# Designing a helical minibinder against a tetratricopeptide repeat protein

How can a binder cover a helical surface that mixes small, nonpolar side chains with charged ones? Alanine and leucine offer surface to bury, but nearby arginines and aspartates are costly to take out of water without a partner. This was the problem posed by a site on a tetratricopeptide repeat protein from Amycolatopsis acidiphila. All structures here were modeled, so every effect on binding is a prediction, not a measurement.

Target sequence: MLLSTLHKPDTYNAARADISLASARRHAGDHTTAEELAIRALAVMVRLDSRHQQAHAHDVLVAIYEESGDNDLAERHRASASALRSTSPEAIGSRSEQRPDGGT

Starting binder, 92 residues in four helices: MRRRRRRRRRRRLLEALERALRSAMRAILRAGDEPGPILERLFRAFEESSSLAGLVRALRRLRGLVSSPEVREALEELARVFLEFAERMRRR

Co-folded model of the target and the binder:
């Protein structure tokens, strides 16, 4: 029973690997399988409450749908990734210094 | 008919990719006290590479940083699968 609680890192790493495989399959032109992997991994990352990796899964789906010509779906996933990053503590940390070229 | 066999070979290659990646993760988790930094580098290689060739180079760099024979072998297999994808895309 204690081992099942300690397996969270294994489940997280497995889902992160699925996002990586989705990206690799997209590069190989297998958009159907890439989509399935990314959606499955997204569901796992929602269950694990990993907002950073949810945003990453959405990014992969954006690239898949842009390459497939489904711009409406791409825009929905882009908005989801942006919203997840705007509320993530890690997103705050990654803006460690401001740049003057970002005035809009 | 030959197009069906090309599809089956490509599918087997993609399945080998999944097996190689999961094997590398398993080997990393078993190999030492701090598997986290090695796993992070592995995942960043996928996240930051813009091409299959770039991904292969990043995997080779990671392979050079690890000492576990099991991890090195698993990373080598992963890189080999990606090299085959990259070569097939270049031959077109």
């Amino acid at each position: 029973m204690l081992l099942s609680t300690l397996h969270k890192p294994d489940t997280y790493n497995a889902a992160r690997a699925d996002i990586s495989l989705a990206s690799a399959r997209r590069h190989a032109g297998d958009h159907t399988t890439a989509e399935e992997l990314a959606i499955r991994a997204l569901a796992v990352m929602v269950r694990l409450d990993s907002r950073h990796q949810q945003a990453h899964a959405h990014d992969v789906l954006v690239a898949i749908y842009e390459e497939s010509g489904d711009n409406d779906l791409a825009e929905r996933h882009r908005a989801s990734a942006s919203a997840l990053r705007s509320t993530s503590p890690e997103a705050i940390g990654s803006r460690s210094e401001q740049r003057p070229d970002g005035g809009t | 008919m030959r197009r069906r066999r090309r599809r089956r070979r490509r599918r087997r290659l993609l399945e080998a990719l999944e097996r190689a990646l999961r094997s590398a993760m398993r080997a990393i988790l078993r190999a030492g006290d701090e598997p986290g930094p090695i796993l992070e580098r592995l995942f960043r290689a996928f996240e930051e590479s813009s091409s299959l060739a770039g991904l292969v180079r990043a995997l080779r760099r990671l392979r050079g940083l690890v000492s576990s024979p099991e991890v090195r072998e698993a990373l080598e297999e992963l890189a080999r699968v990606f090299l085959e994808f990259a070569e097939r895309m270049r031959r077109r």

At the outset, binder helix 1 lay along the target's Ala17, Leu21 and Arg25, helix 2 met its Arg16 and Ser20, and helices 3 and 4 reached its Ala24, His27 and Ala28. Each round edited the best binder so far, called the template, and was judged against it. All edits were to the binder.

## Round 1: L29V and L52V

With L29V and L52V, predicted binding went down. Binder Leu29, in helix 1, had grazed the target's Asp10 and Asn13, while Leu52, in helix 3, rested against target His27. Valine is shorter and less suited to helices, so either reach or helix stability may have suffered. The variant had no reliable pose to inspect, and the template stayed.

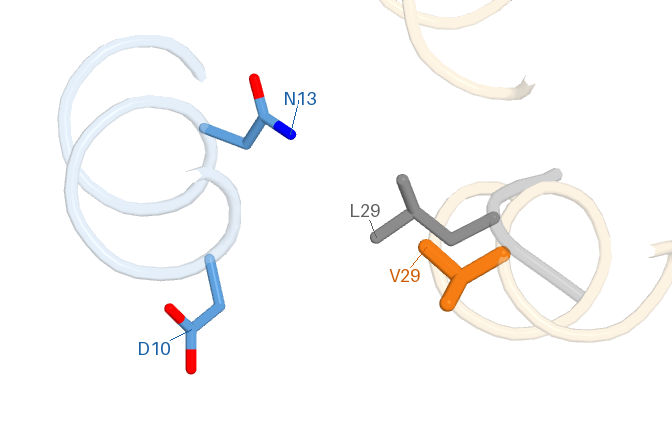
L29V near target Asp10 and Asn13, with the old side chain gray, the new one orange and target residues blue. The close-ups each come from a single predicted structure, whose polar contacts are dashed; the description keeps to bonds found in a majority of the models.

## Round 2: P37R, S50P and F85M

P37R, S50P and F85M together yielded a binder predicted to be tighter. In helix 4, flexible Met85 kept phenylalanine's contact with target Ala28. Position 37, in helix 2, still had no steady partner, and loop position 50 still skimmed target His27. Elsewhere, binder Glu47 gained a hydrogen bond to target His56. No single edit could be credited, and all three entered the template.

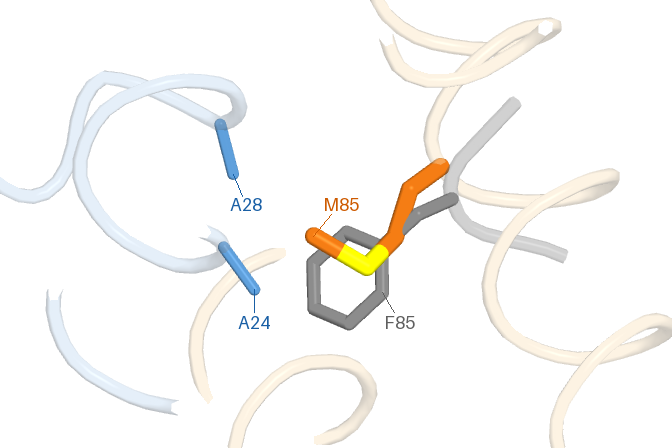
F85M beside target Ala24 and Ala28.

## Round 3: R10Q and L52N

The R10Q and L52N edits hurt predicted binding. In helix 1, position 10 traded faint contact with target Ala28 and Gly29 for faint contact with Asp30. Binder Asn52 stayed against target His27 and added a hydrogen bond, but binder Glu47 lost its bond to target His56. A new hydrogen bond may not repay the cost of taking a polar group out of water. Neither edit was kept.

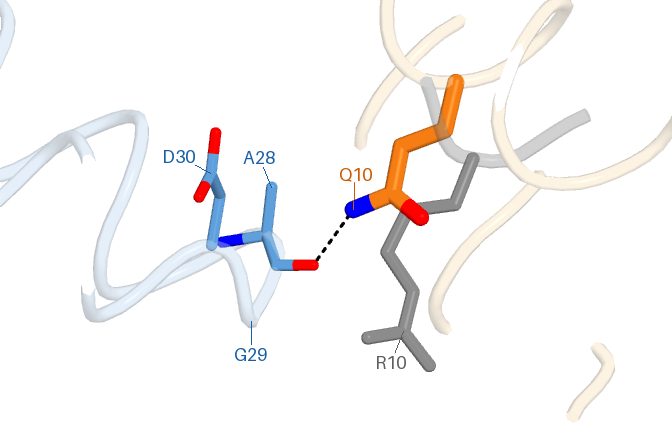
R10Q near target Ala28, Gly29 and Asp30.

## Round 4: L21Y, E47G and M89F

For L21Y, E47G and M89F, modeled binding worsened, and the template stood. Binder Leu21 had nestled against target Ala17 and Leu21, Glu47 had engaged target Arg16 and His56, and Met89 had covered target His27 and Ala28. No dependable pose emerged. Crowding by the new rings, or glycine's removal of a salt bridge from helix 2, could have been responsible.

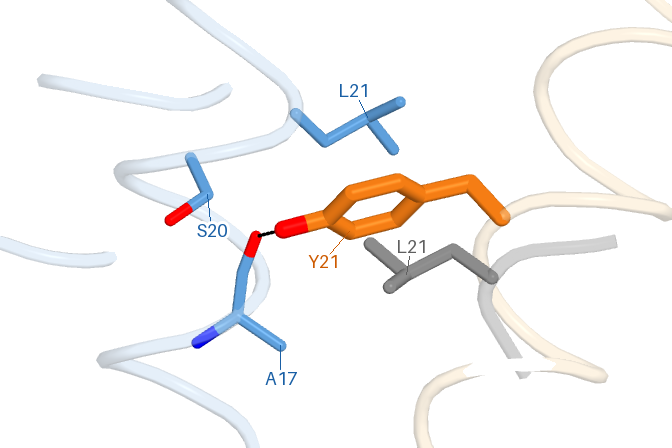
L21Y with target Ala17, Ser20 and Leu21.

## Round 5: L21I and P50K

The model suggested that L21I and P50K left affinity lower than before, so both were dropped. Binder Ile21 retained contact with target Leu21 but lost Ala17, and binder Met25 left target Asn13. Lys50, like proline, only brushed target His27. Isoleucine branches nearer the backbone than leucine, so shape may have mattered here as well as hydrophobicity.

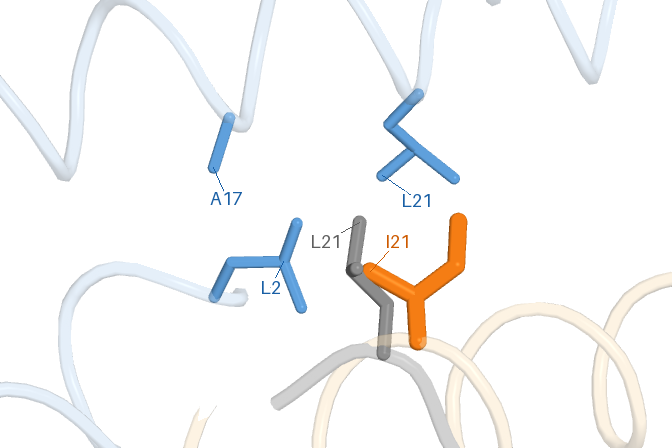
L21I with target Leu2, Ala17 and Leu21.

## Round 6: R22L and E40K

With R22L and E40K, predicted binding fell sharply, and the template was unchanged. Binder Arg22, in helix 1, had no steady partner in this template, whereas Glu40, in helix 2, formed a salt bridge with target Arg16. Lysine would replace that attraction with repulsion, a plausible cause, although the variant could not be placed with confidence.

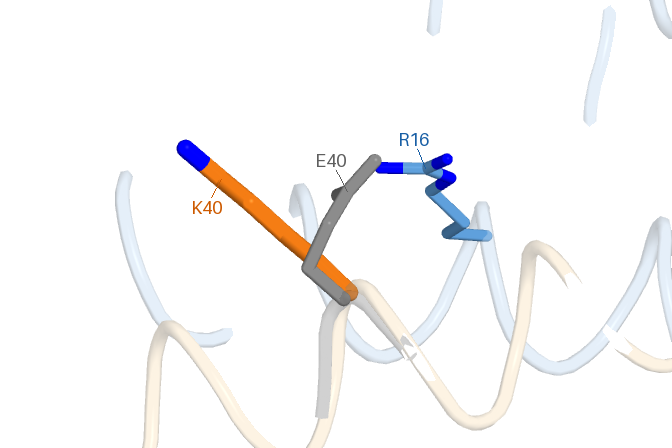
E40K near target Arg16, with the variant laid onto the earlier design's pose.

## Round 7: L39V and E40D

L39V and E40D yielded a binder predicted to be much looser, and were discarded. Binder Leu39, in helix 2, had only grazed target Asn13. Aspartate preserved the charge at position 40 but was one methylene shorter, perhaps too short to reach target Arg16. Both new residues also favor helices less. Without a trustworthy pose, these explanations could not be separated.

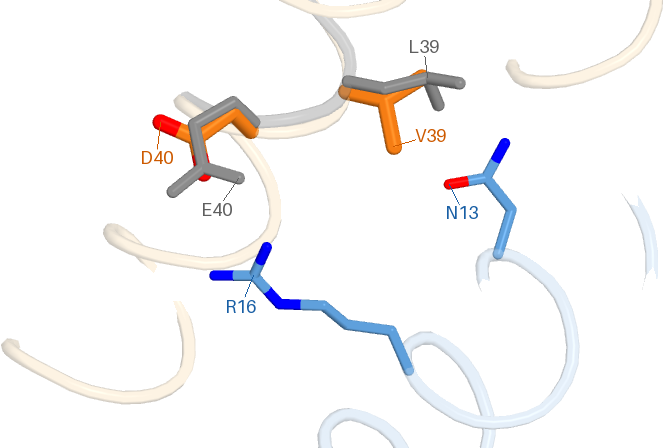
E40D and L39V near target Asn13 and Arg16, with the variant laid onto the earlier design's pose.

## Round 8: E40F and E47S

The E40F and E47S edits badly hurt predicted binding and were not kept. They removed both binder glutamates that paired with target Arg16, one of which also touched target His56. No convincing pose remained. Neither phenylalanine nor serine can balance arginine's charge, so the loss of this acidic pair was the likely cause.

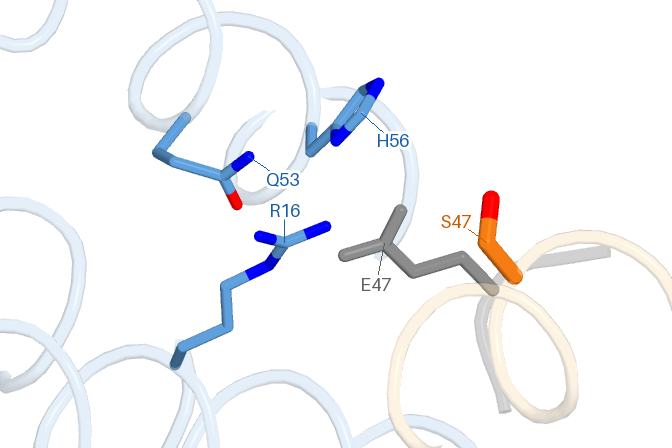
E47S near target Arg16, Gln53 and His56, with the variant laid onto the earlier design's pose.

## Round 9: R22Y and F46I

For R22Y and F46I, modeled binding worsened, so the template held. Binder Tyr22 gained contact with target Ala17 and a hydrogen bond to Asp18. In helix 2, Ile46 kept phenylalanine's contacts with target Ser20 and Ala24, and binder Glu47 gained a hydrogen bond to that serine. These contacts did not explain the decline, though losing a positive charge near target Asp18 may have contributed.

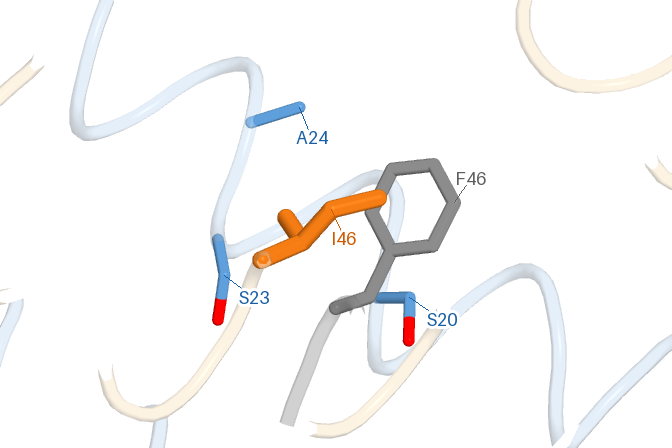
F46I beside target Ser20, Ser23 and Ala24.

## Round 10: E15D and L55K

The model suggested that E15D and L55K left affinity higher than before, and both were adopted. In helix 1, Glu15 had scarcely reached target Arg25, but Asp15 formed a salt bridge with it, so the shorter acid apparently sat better. Position 55, in helix 3, had no steady contact either way. Binder Arg22 paired with target Asp18 and binder Leu14 reached target Ala28, while binder Phe82 left target Ala24.

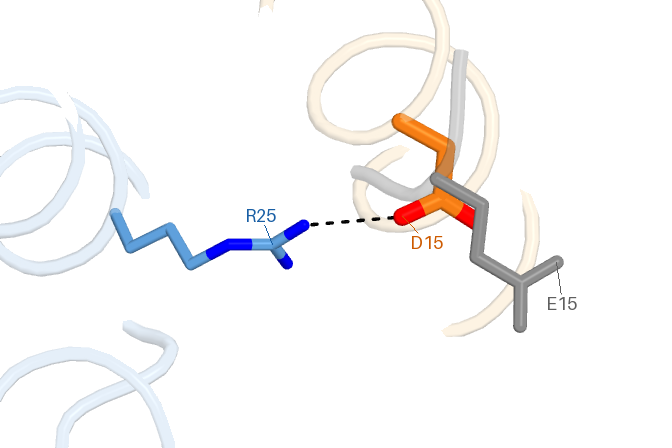
E15D beside target Arg25.

## Round 11: R10L and L52F

With R10L and L52F, predicted binding went up, and the pair joined the template. Binder Leu10 gave up arginine's hydrogen bond to the backbone of target Ala28 but still lay against that residue. Binder Phe52 lightly touched target His27, where leucine no longer made steady contact. Nonpolar surface may have suited this edge, though such modest contact changes explained little.

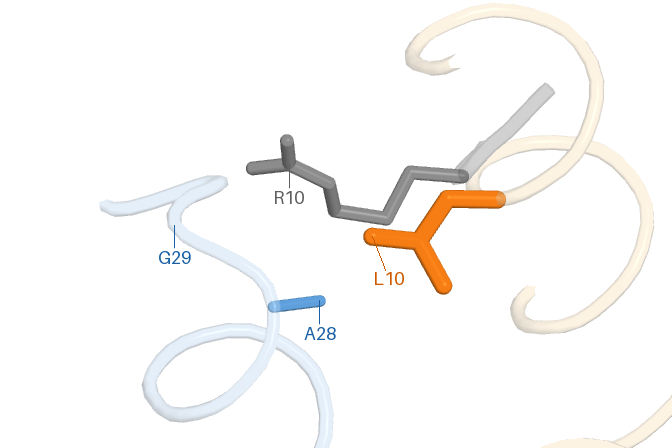
R10L near target Ala28 and Gly29.

## Round 12: L14F and R44E

L14F and R44E yielded a binder predicted to be far looser, and neither was retained. In helix 1, Phe14 touched target Arg25 and Ala28 as leucine had, but binder Leu10 lost Ala28. Position 44, in helix 2, had no steady partner with either charge. The ring may have crowded its neighbor, although the charge reversal could not be excluded.

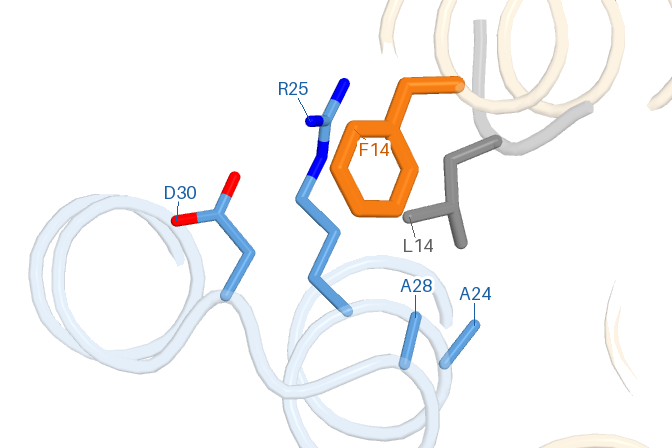
L14F among target Ala24, Arg25, Ala28 and Asp30.

## Round 13: L14A and S67P

The L14A and S67P edits helped predicted binding and were carried forward. Binder Ala14 kept contact with target Arg25 while giving up Ala28. Loop position 67 had no steady target contact before or after, though proline may have stiffened the loop. Taken with round 12, this suggested that a small, helix-favoring side chain suited position 14, but neither edit was tested alone.

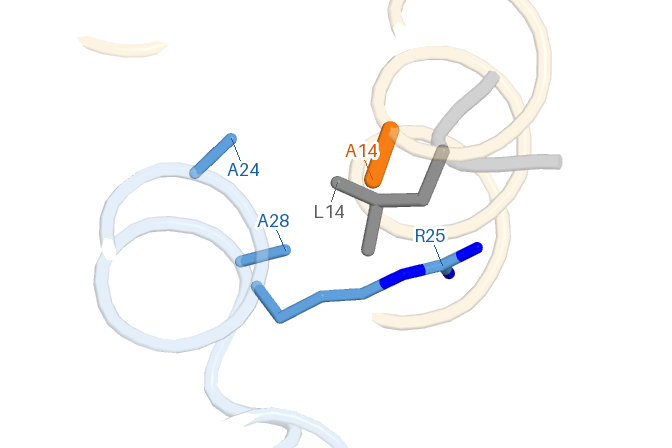
L14A near target Ala24, Arg25 and Ala28.

## Round 14: E47A and F52Y

For E47A and F52Y, modeled binding worsened greatly, and the template remained. Binder Ala47 lost the salt bridge to target Arg16 and nearly all contact with His56. Binder Tyr52 stayed against target His27 and added a hydrogen bond. Elsewhere, binder Ala14 and Met85 reached target Ala24 and Leu39 reached target Asn13, while Met25 left target Ala17. These gains apparently could not replace the glutamate, though tyrosine's hydroxyl may also have carried a cost.

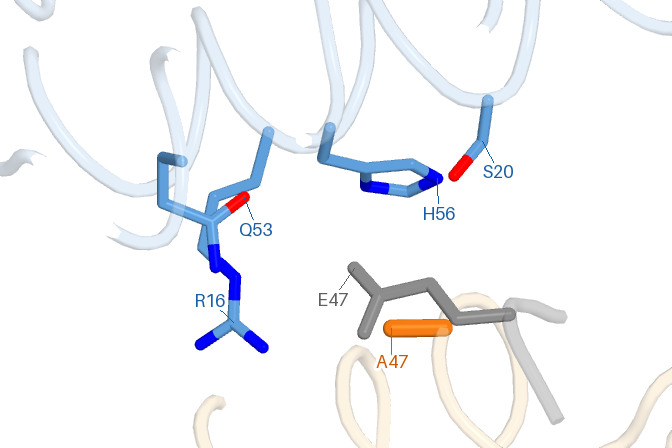
E47A with target Arg16, Ser20, Gln53 and His56.

## Round 15: D15N and F43M

The model suggested that D15N and F43M left affinity much lower than before, so both were set aside. Neutral Asn15 offered target Arg25 a hydrogen bond in place of a salt bridge. In helix 2, Met43 kept target Arg16 and Ala17 but lost Asn13, which binder Leu39 now touched. Losing the charge, the broad aromatic face, or both could have accounted for the drop.

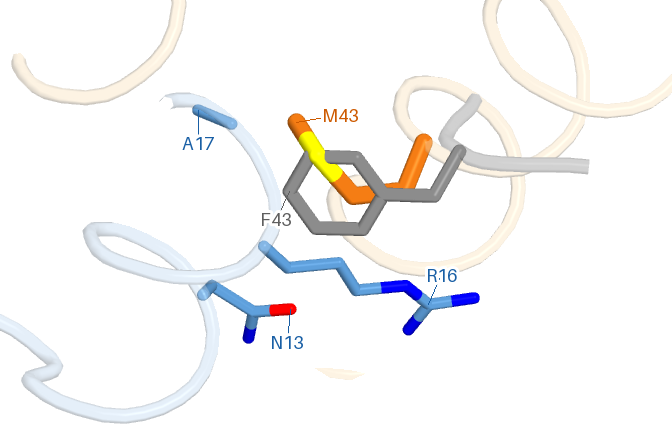
F43M against target Asn13, Arg16 and Ala17.

## Round 16: F46I and R63A

With F46I and R63A, predicted binding went up, and both were kept. Binder Ile46 only skimmed target Ser20, where phenylalanine had made firmer contact, and position 63, in helix 3, had no steady partner before or after. The contacts did not explain the gain. F46I had accompanied a decline in round 9, so its companion edit or the changed template probably mattered.

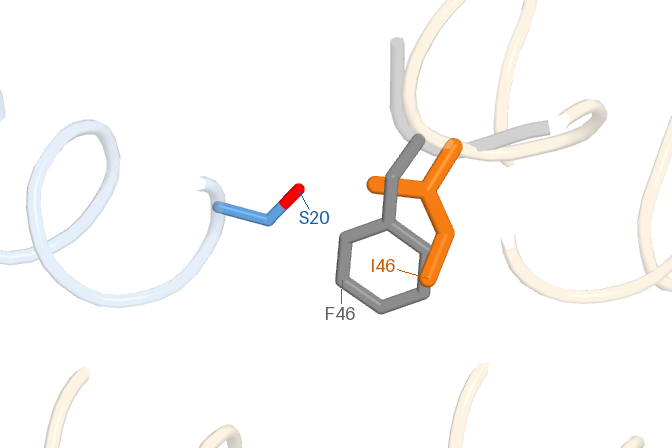
F46I beside target Ser20.

## The best design and what this target wants

Round 16 gave the best design, with a confidently modeled interface and far better predicted binding than the start. It carried R10L, L14A, E15D, P37R, F46I, S50P, L52F, L55K, R63A, S67P and F85M.

Final sequence: MRRRRRRRRLRRLADALERALRSAMRAILRAGDEPGRILERLFRAIEESPSFAGKVRALRRLAGLVPSPEVREALEELARVFLEMAERMRRR

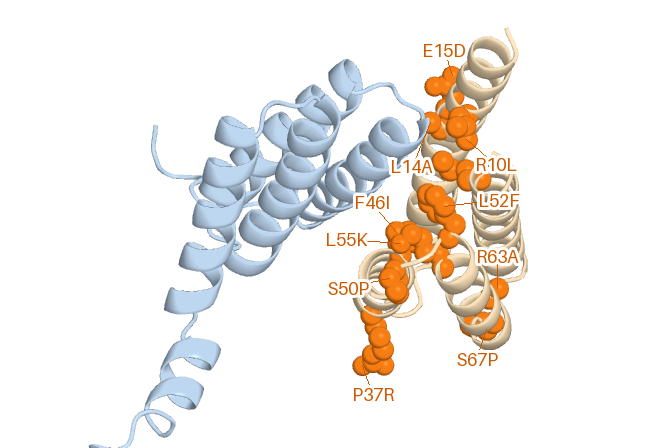
The final complex, with the target pale blue, the binder pale orange and side chains that differ from the start as orange spheres.

The predictions favored a nonpolar center bordered by matched charges. Binder Leu17 and Leu21 covered target Leu21, while binder Leu21, Met25 and Phe43 surrounded target Ala17. At the edge, binder Leu10, Phe52, Met85 and Met89 met the target's Ala24, His27 and Ala28 patch. Binder Glu40 and Glu47 paired with target Arg16, and binder Asp15 and Glu18 with target Arg25. Binder Arg22 and Arg11 answered target Asp18 and Asp30, respectively, although binder Arg44 remained close to the like charge of target Arg16.

Because edits always came in groups, each preference is an inference. On the binder, the predictions favored glutamate at 40 and 47, aspartate at 15, arginine at 22, leucine at 21, phenylalanine at 43, a small residue at 14, and large nonpolar side chains at 10 and 52. They argued against removing or shortening the acids facing target Arg16, adding bulk at binder position 14, and trading a salt bridge or nonpolar surface for a neutral hydrogen bond.